# Designing a Minibinder Against Tneu_1679

How does a small protein cover a surface where oily side chains lie among charged ones? Burying nonpolar groups is generally favorable, but taking water away from a charge is costly unless a polar partner replaces it. The site on the DNA-binding protein Tneu_1679, from Pyrobaculum neutrophilum, poses this problem across its helices and loops.

Target sequence: MAEGGYEDRELEELRRKKLEELQKKAELERQAQIAAAQRRIALKKILTPAALARLDNIRVVRPELAEALEQQLIALASSGRVRVPIDEDTLKEILEAVYSQSKREYRFRL

Starting binder: PSPEDVAFNQNALIHAVLAYRRGGGPTAVEEVMEYLREQGFDYSDRRMRRDVERIVRRVFRRRQ

Structure prediction before any mutation:
């Protein structure tokens, strides 16, 4: 009946599940890359070229900060609460405020 | 600081700078408060206002 086929079928099922898992992971990565590209297109409409270049420089040093800023800038622009495009001077002020706030957190006292 | 505290402060700082660049005046604190309420932070309005007032004052001082 299925005695020898059971072991072969079990191994084949494990390999199929592993392949399916890898395919799911690849699809998730592809979707993430598409979403990141869409965010980049939105940022180009929201930031002047100089501001976008400065944000890209921040991404090299502090990638999680840059990603968070990108998401928040896009959300703010979508809300209609901001004037676009945001120039480099404005972005510099945002970055200085965020970095200054981080330094103050060592103090904790208000 | 918690991840929520970090997100709150960052959101407040960004919006405060944008309000300052728009020529913000006496409504800047309320504009920031209104935006933060939309983000769903788990803070009381009194705590939020205290923190927002401090952040807005700091941002507007940097102009000087």
């Amino acid at each position: 009946m299925a005695e020898g086929g059971y072991e072969d079928r079990e191994l084949e099922e494990l390999r199929r599940k592993k392949l399916e898992e890898l395919q799911k992971k690849a699809e998730l990565e592809r979707q993430a890359q598409i979403a990141a590209a869409q965010r980049r297109i939105a940022l180009k409409k929201i930031l002047t070229p100089a501001a976008l270049a400065r944000l890209d420089n921040i991404r090299v040093v502090r990638p999680e900060l840059a990603e968070a800023l990108e998401q928040q800038l896009i959300a703010l622009a979508s809300s209609g609460r901001v004037r676009v495009p945001i120039d480099e001077d404005t972005l510099k002020e945002i970055l200085e405020a965020v970095y200054s706030q981080s330094k103050r957190e060592y103090r904790f006292r208000l | 600081p918690s991840p929520e505290d970090v997100a709150f402060n960052q959101n407040a700082l960004i919006h405060a700078v944008l309000a300052y660049r728009r020529g913000g005046g006496p409504t800047a604190v309320e504009e920031v408060m209104e935006y933060l309420r939309e983000q769903g932070f788990d803070y009381s309005d009194r705590r939020m206002r205290r923190d927002v007032e401090r952040i807005v004052r700091r941002v507007f001082r940097r102009r000087q």

None of these binders has been made or assayed, so the structures and binding effects alike are computed predictions.

The binder has three helices and 64 residues. Below, positions up to 64 are the binder's, and all higher numbers are the target's. Initially, helix 1 sets I14, H15, V17 and L18 against a target patch that includes L76, V82, I86 and I94. Helix 2 reaches target R81, and helix 3 reaches target E96. Each mutant is built on and compared with the current lead, which at first is the starting binder.

## Charged residues at the rim

### What do H15E in helix 1 and R58D in helix 3 do together?

Result: The pair is predicted to be neutral, and neither replacement is kept. H15 rests on target L76, whereas E15 only grazes L76 and R81. Position 58 skims Q101 in either form. Binder L18 gains contact with L76 while E38 loses its salt bridge to R81, so gains and losses may cancel.

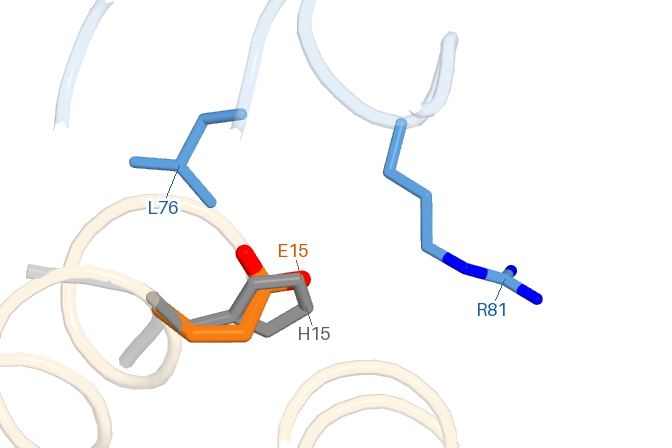
H15E near L76 and R81, with the old side chain gray, the new one orange and target residues blue, as in all close-ups. Dashes in these pictures mark polar contacts in a single prediction; the discussion ignores those that don't recur across predictions.

### How does the binder respond to E34D, R47E and R58E?

Result: These replacements are predicted to be tolerated without gain, so the starting binder remains the current lead. In helix 3, E58 forms a salt bridge with target R107, and E47 just reaches R109. In helix 2, D34 stays as marginal to R81 as E34 is. The new charge pair brings no evident net benefit.

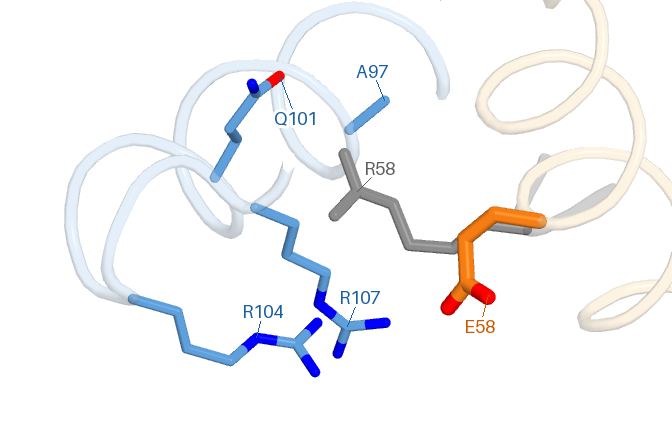
R58E with target A97, Q101, R104 and R107.

## The nonpolar patch and its surroundings

### What follows from H15Y and L18F in helix 1?

Result: This mutant is predicted to strengthen binding and becomes the current lead. Y15 keeps the histidine's contact with target L76 and adds R81. F18 retains the leucine's partners, V82 and I86, and extends to L76, T90 and I94. The larger rings plausibly cover the patch more fully, though their separate contributions are unknown.

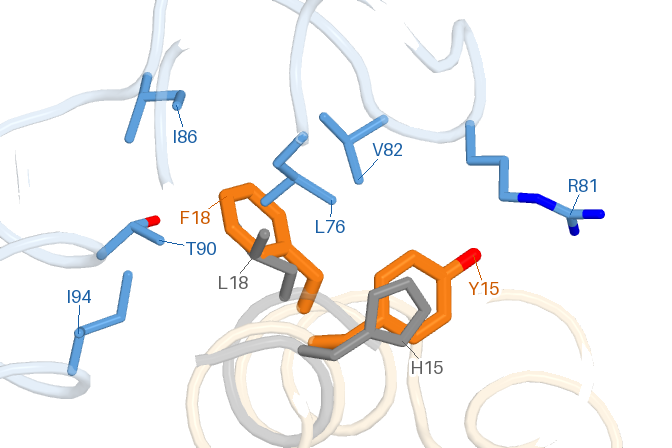
L18F and H15Y with target L76, R81, V82, I86, T90 and I94.

### What is the effect of A19L, Y43R and R58S?

Result: The combination is predicted to be strongly beneficial, and all three replacements enter the current lead. Position 19 in helix 1 and position 43 in a loop make no lasting target contact before or after, and S58 gives up the arginine's hydrogen bond to Q101. Binder Y35 gains a hydrogen bond to the backbone of L76, but the contacts do not explain so large an effect.

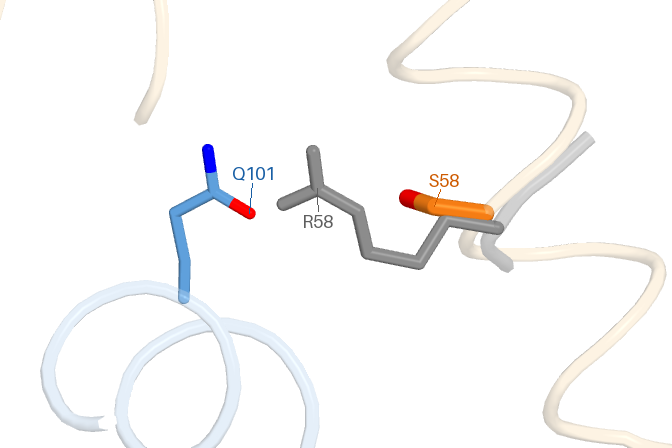
R58S beside target Q101.

### In this background, what do Y15H and F18L do?

Result: Restoring the original pair is predicted to weaken binding, so Y15 and F18 stay. H15 still meets target L76 and R81 but misses V82. L18 holds V82, I86 and I94 while letting go of L73, L76 and T90. This supports the inference that the two larger rings, taken together, fit the patch better.

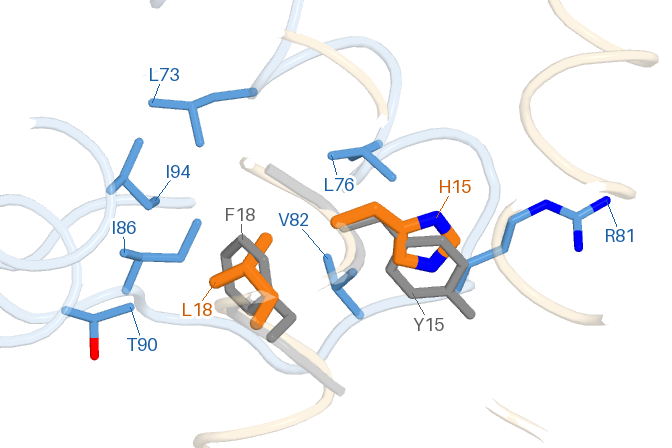
F18L and Y15H with target L73, L76, R81, V82, I86, T90 and I94.

### How does a mutant with P1D and Y15W fare?

Result: It is predicted to be severely damaging and is discarded. W15 touches the same target residues as tyrosine: L76, R81 and V82. At the binder's N-terminus, D1 turns faint contacts into a salt bridge with R109 but also sits near the negative E105. Charge repulsion or an awkward fit of the bulkier ring could be responsible.

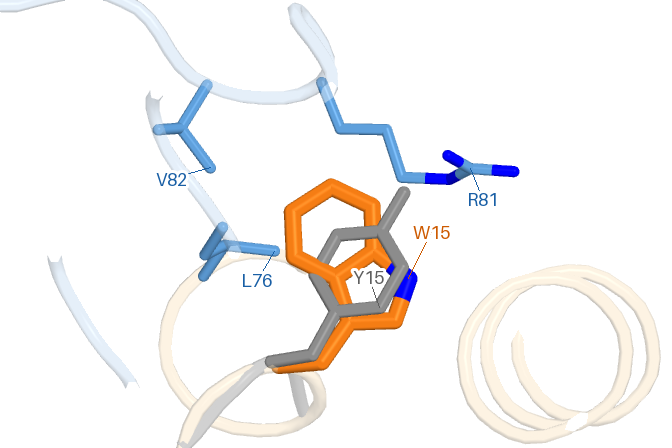
Y15W with target L76, R81 and V82.

## The acidic helix face and the R81 loop

### What happens with N11T in helix 1 and R62L in helix 3?

Result: The change is predicted to be neutral, leaving the current lead in place. T11 makes less contact with target Q72 than asparagine does. L62 lies against S100, giving up the arginine's salt bridge and backbone hydrogen bond with E96. That pairing therefore appears dispensable.

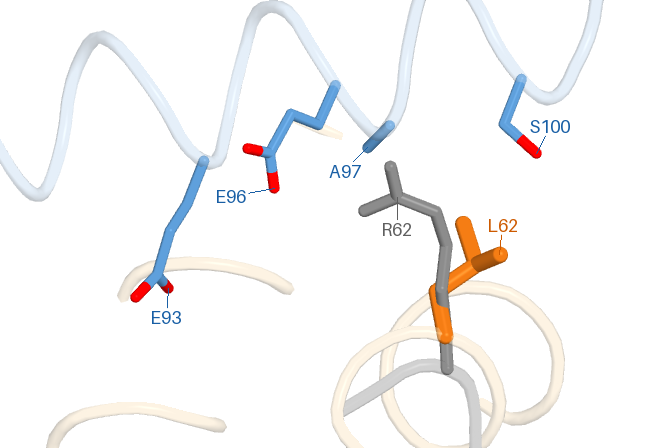
R62L with target E93, E96, A97 and S100.

### What comes of combining Q10R, Y15F and Y35F?

Result: Together they are predicted to be deleterious and are not adopted. R10 leans on target A68 and Q72 but lacks the glutamine's hydrogen bond to Q72. F15 keeps the tyrosine's partners. F35 stays in contact but has no hydroxyl to bond with the L76 backbone. Lost polar contacts may contribute, although no single replacement can be blamed.

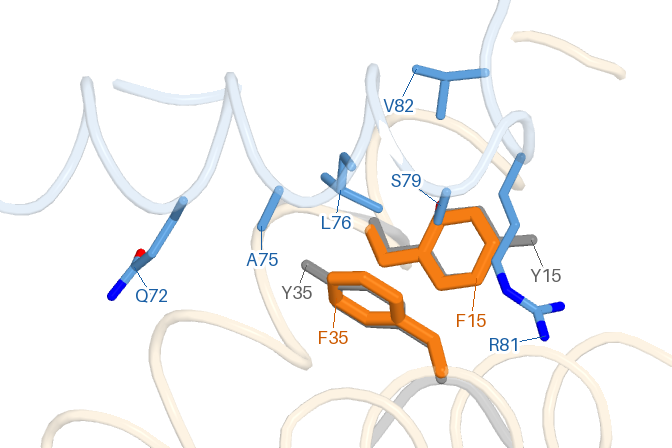
Y35F and Y15F with target Q72, A75, L76, S79, R81 and V82.

### How do Y15A, R47E and R62L affect the design?

Result: This mutant is predicted to weaken binding greatly, and the current lead stands. A15 only brushes target L76 and loses R81 and V82. E47 stays clear of the target, and L62 loses the arginine's hold on E96. Since R47E and R62L each appear in earlier neutral mutants, removal of the ring at position 15 is the likeliest cause.

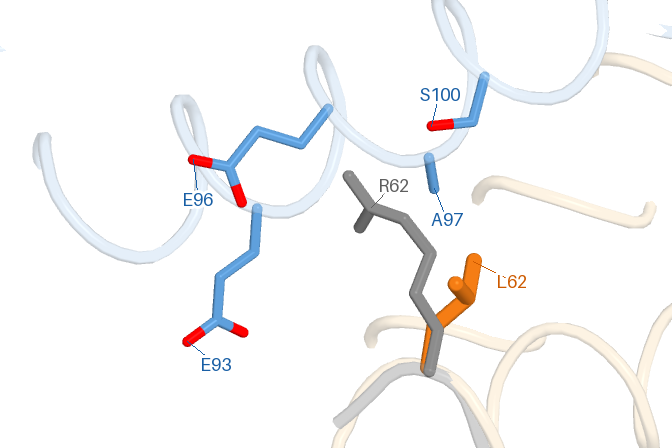
R62L shown with target E93, E96, A97 and S100.

### What do E34D and R62A do as a pair?

Result: They are predicted to be tolerated, with no advantage, and are not retained. Position 34 remains at the fringe of target R81. A62 loses the interactions with E96 and finds no other partner, again suggesting that this arginine adds little, perhaps because water competes well for such charges.

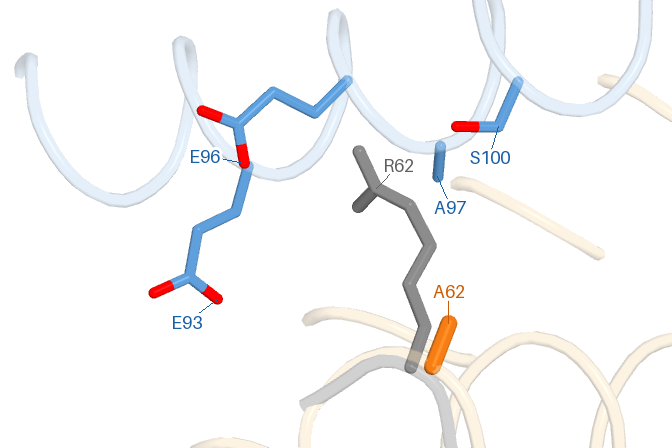
R62A with target E93, E96, A97 and S100.

## The region around target Q101

### What is the outcome of N9T and L13A in helix 1?

Result: The pair is predicted to be slightly advantageous and joins the current lead. T9 settles against target Q101, which asparagine hardly reaches, while A13 largely withdraws from the leucine's contacts with A97 and Q101. Binder S58 gains a hydrogen bond to Q101. The smaller residue at 13 may give its neighbors room, but neither replacement is examined alone.

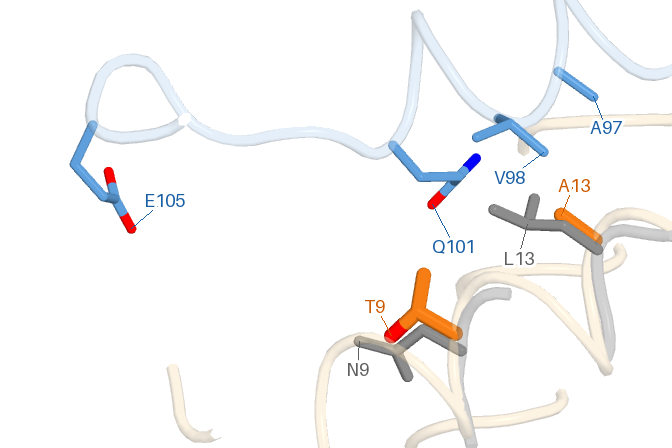
L13A and N9T with target A97, V98, Q101 and E105.

### Where do V6W, T9H and Y35F leave the binder?

Result: The set is predicted to be highly deleterious and is dropped. Unlike valine, W6 reaches target Q101 and S102, and H9 adds a hydrogen bond to Q101. However, S58 loses its own bond to Q101, and F35 loses both S79 and the bond to the L76 backbone. Crowding near Q101 or the change at 35 may outweigh the added contacts.

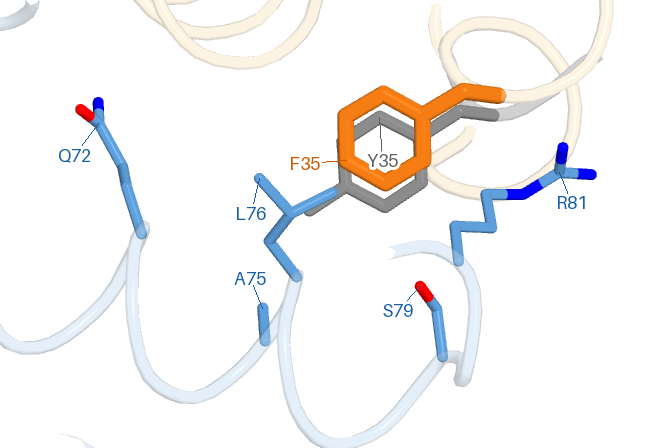
Y35F with target Q72, A75, L76, S79 and R81.

## The middle of the interface and its polar border

### What effect do I14M, R21Q and E38Q have?

Result: Their net effect is predicted to be neutral, and none is carried forward. M14 keeps target Q72 and I94 and adds L73 and L76. Q21 still bonds to T90 and swaps the E93 salt bridge for a hydrogen bond, as Q38 does with R81. Uncharged polar partners may suffice here, unless the methionine masks a loss.

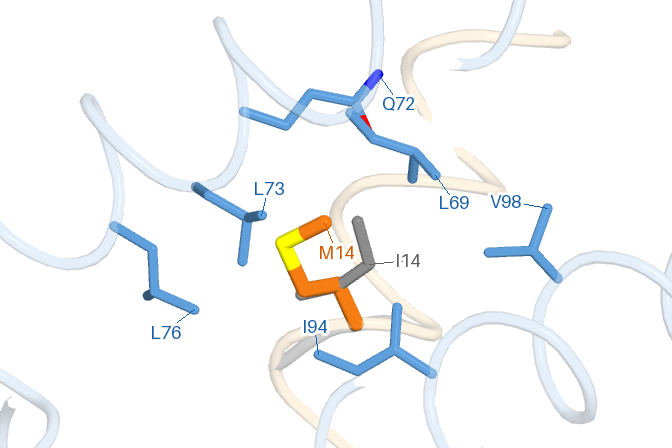
I14M with target L69, Q72, L73, L76, I94 and V98.

### How does the design respond to V17S and R62N?

Result: Binding is predicted to weaken, so the current lead is unchanged. In helix 1, V17 sits against target E93 and I94, whereas serine touches only I94. N62 hydrogen-bonds to S100, on which the arginine rests. Because position 62 accepts other replacements, the likelier cause is a small polar residue next to the oily I94.

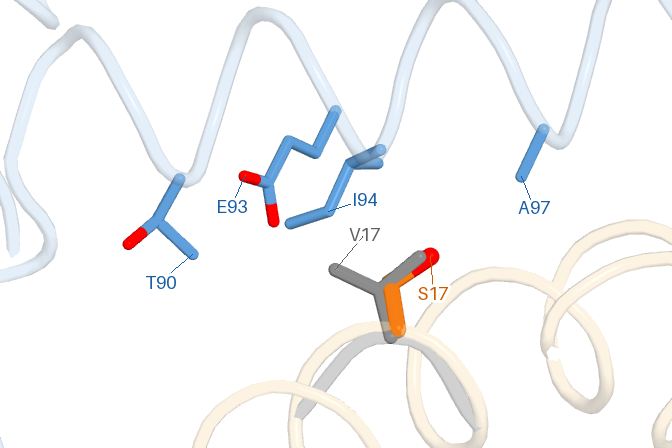
V17S with target T90, E93, I94 and A97.

### What happens with Y35S and S58T?

Result: This mutant is predicted to be neutral and is not kept. S35 retains target R81 but loses S79 and L76, including the backbone hydrogen bond. T58 trades a hydrogen bond to Q101 for packing against S100 and Q101. Binder N11 now reaches L76, which may compensate. The tyrosine's hydrogen bond thus seems nonessential, and its loss alone may not explain the Y35F mutants.

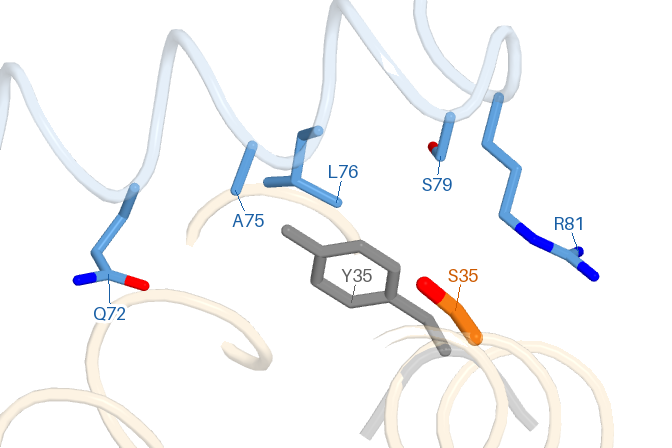
Y35S with target Q72, A75, L76, S79 and R81.

### What do T9N, F18L and R63A do in combination?

Result: They are predicted to be tolerated with little change, and the current lead remains. N9 exchanges contact with target Q101 for a hydrogen bond to E105. L18 loses L76 and T90, and A63 in helix 3 gives up salt bridges to E93 and E96. Binder I14 picks up L76, possibly offsetting the smaller leucine. The tolerance of L18 here suggests that Y15 matters more in the earlier paired replacements.

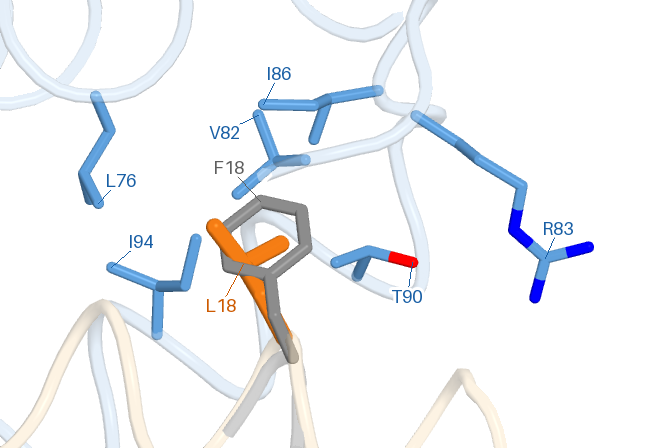
F18L with target L76, V82, R83, I86, T90 and I94.

## The whole interface

The best design carries N9T, L13A, H15Y, L18F, A19L, Y43R and R58S. It is predicted to bind far better than the starting binder, and its interface is modelled with confidence.

Final binder: PSPEDVAFTQNAAIYAVFLYRRGGGPTAVEEVMEYLREQGFDRSDRRMRRDVERIVRSVFRRRQ

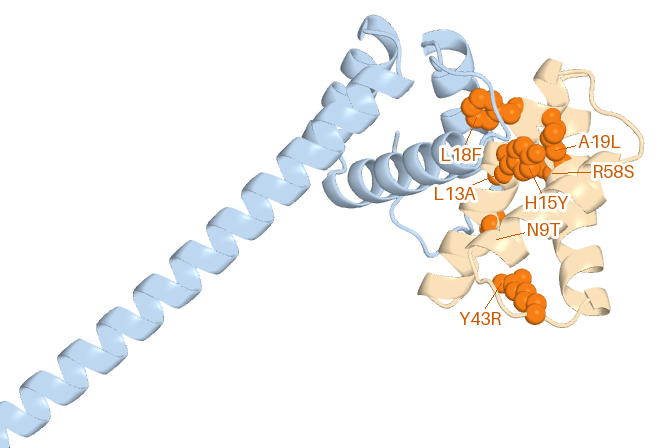
The final complex, with the target pale blue, the binder pale orange and side chains that differ from the start as orange spheres.

The predictions favor a helix 1 that covers target L76, V82, I86 and I94 with largely nonpolar side chains: isoleucine or methionine at 14, tyrosine at 15, valine at 17 and phenylalanine at 18, where leucine can also serve. Near target Q101, they slightly favor T9 with A13. They strongly favor L19, R43 and S58 as a set, for reasons the contacts leave unclear.

The border appears more permissive. Binder positions 21 and 38 accept charged or neutral polar side chains, position 35 accepts tyrosine or, alongside T58, serine, and the salt bridges from 62 and 63 seem optional.

The predictions disfavor mutants with alanine or tryptophan at 15, serine at 17, or Y35F combined with either Q10R and Y15F or bulky residues at 6 and 9. All of these come from combined replacements, so each preference at a single position remains an inference.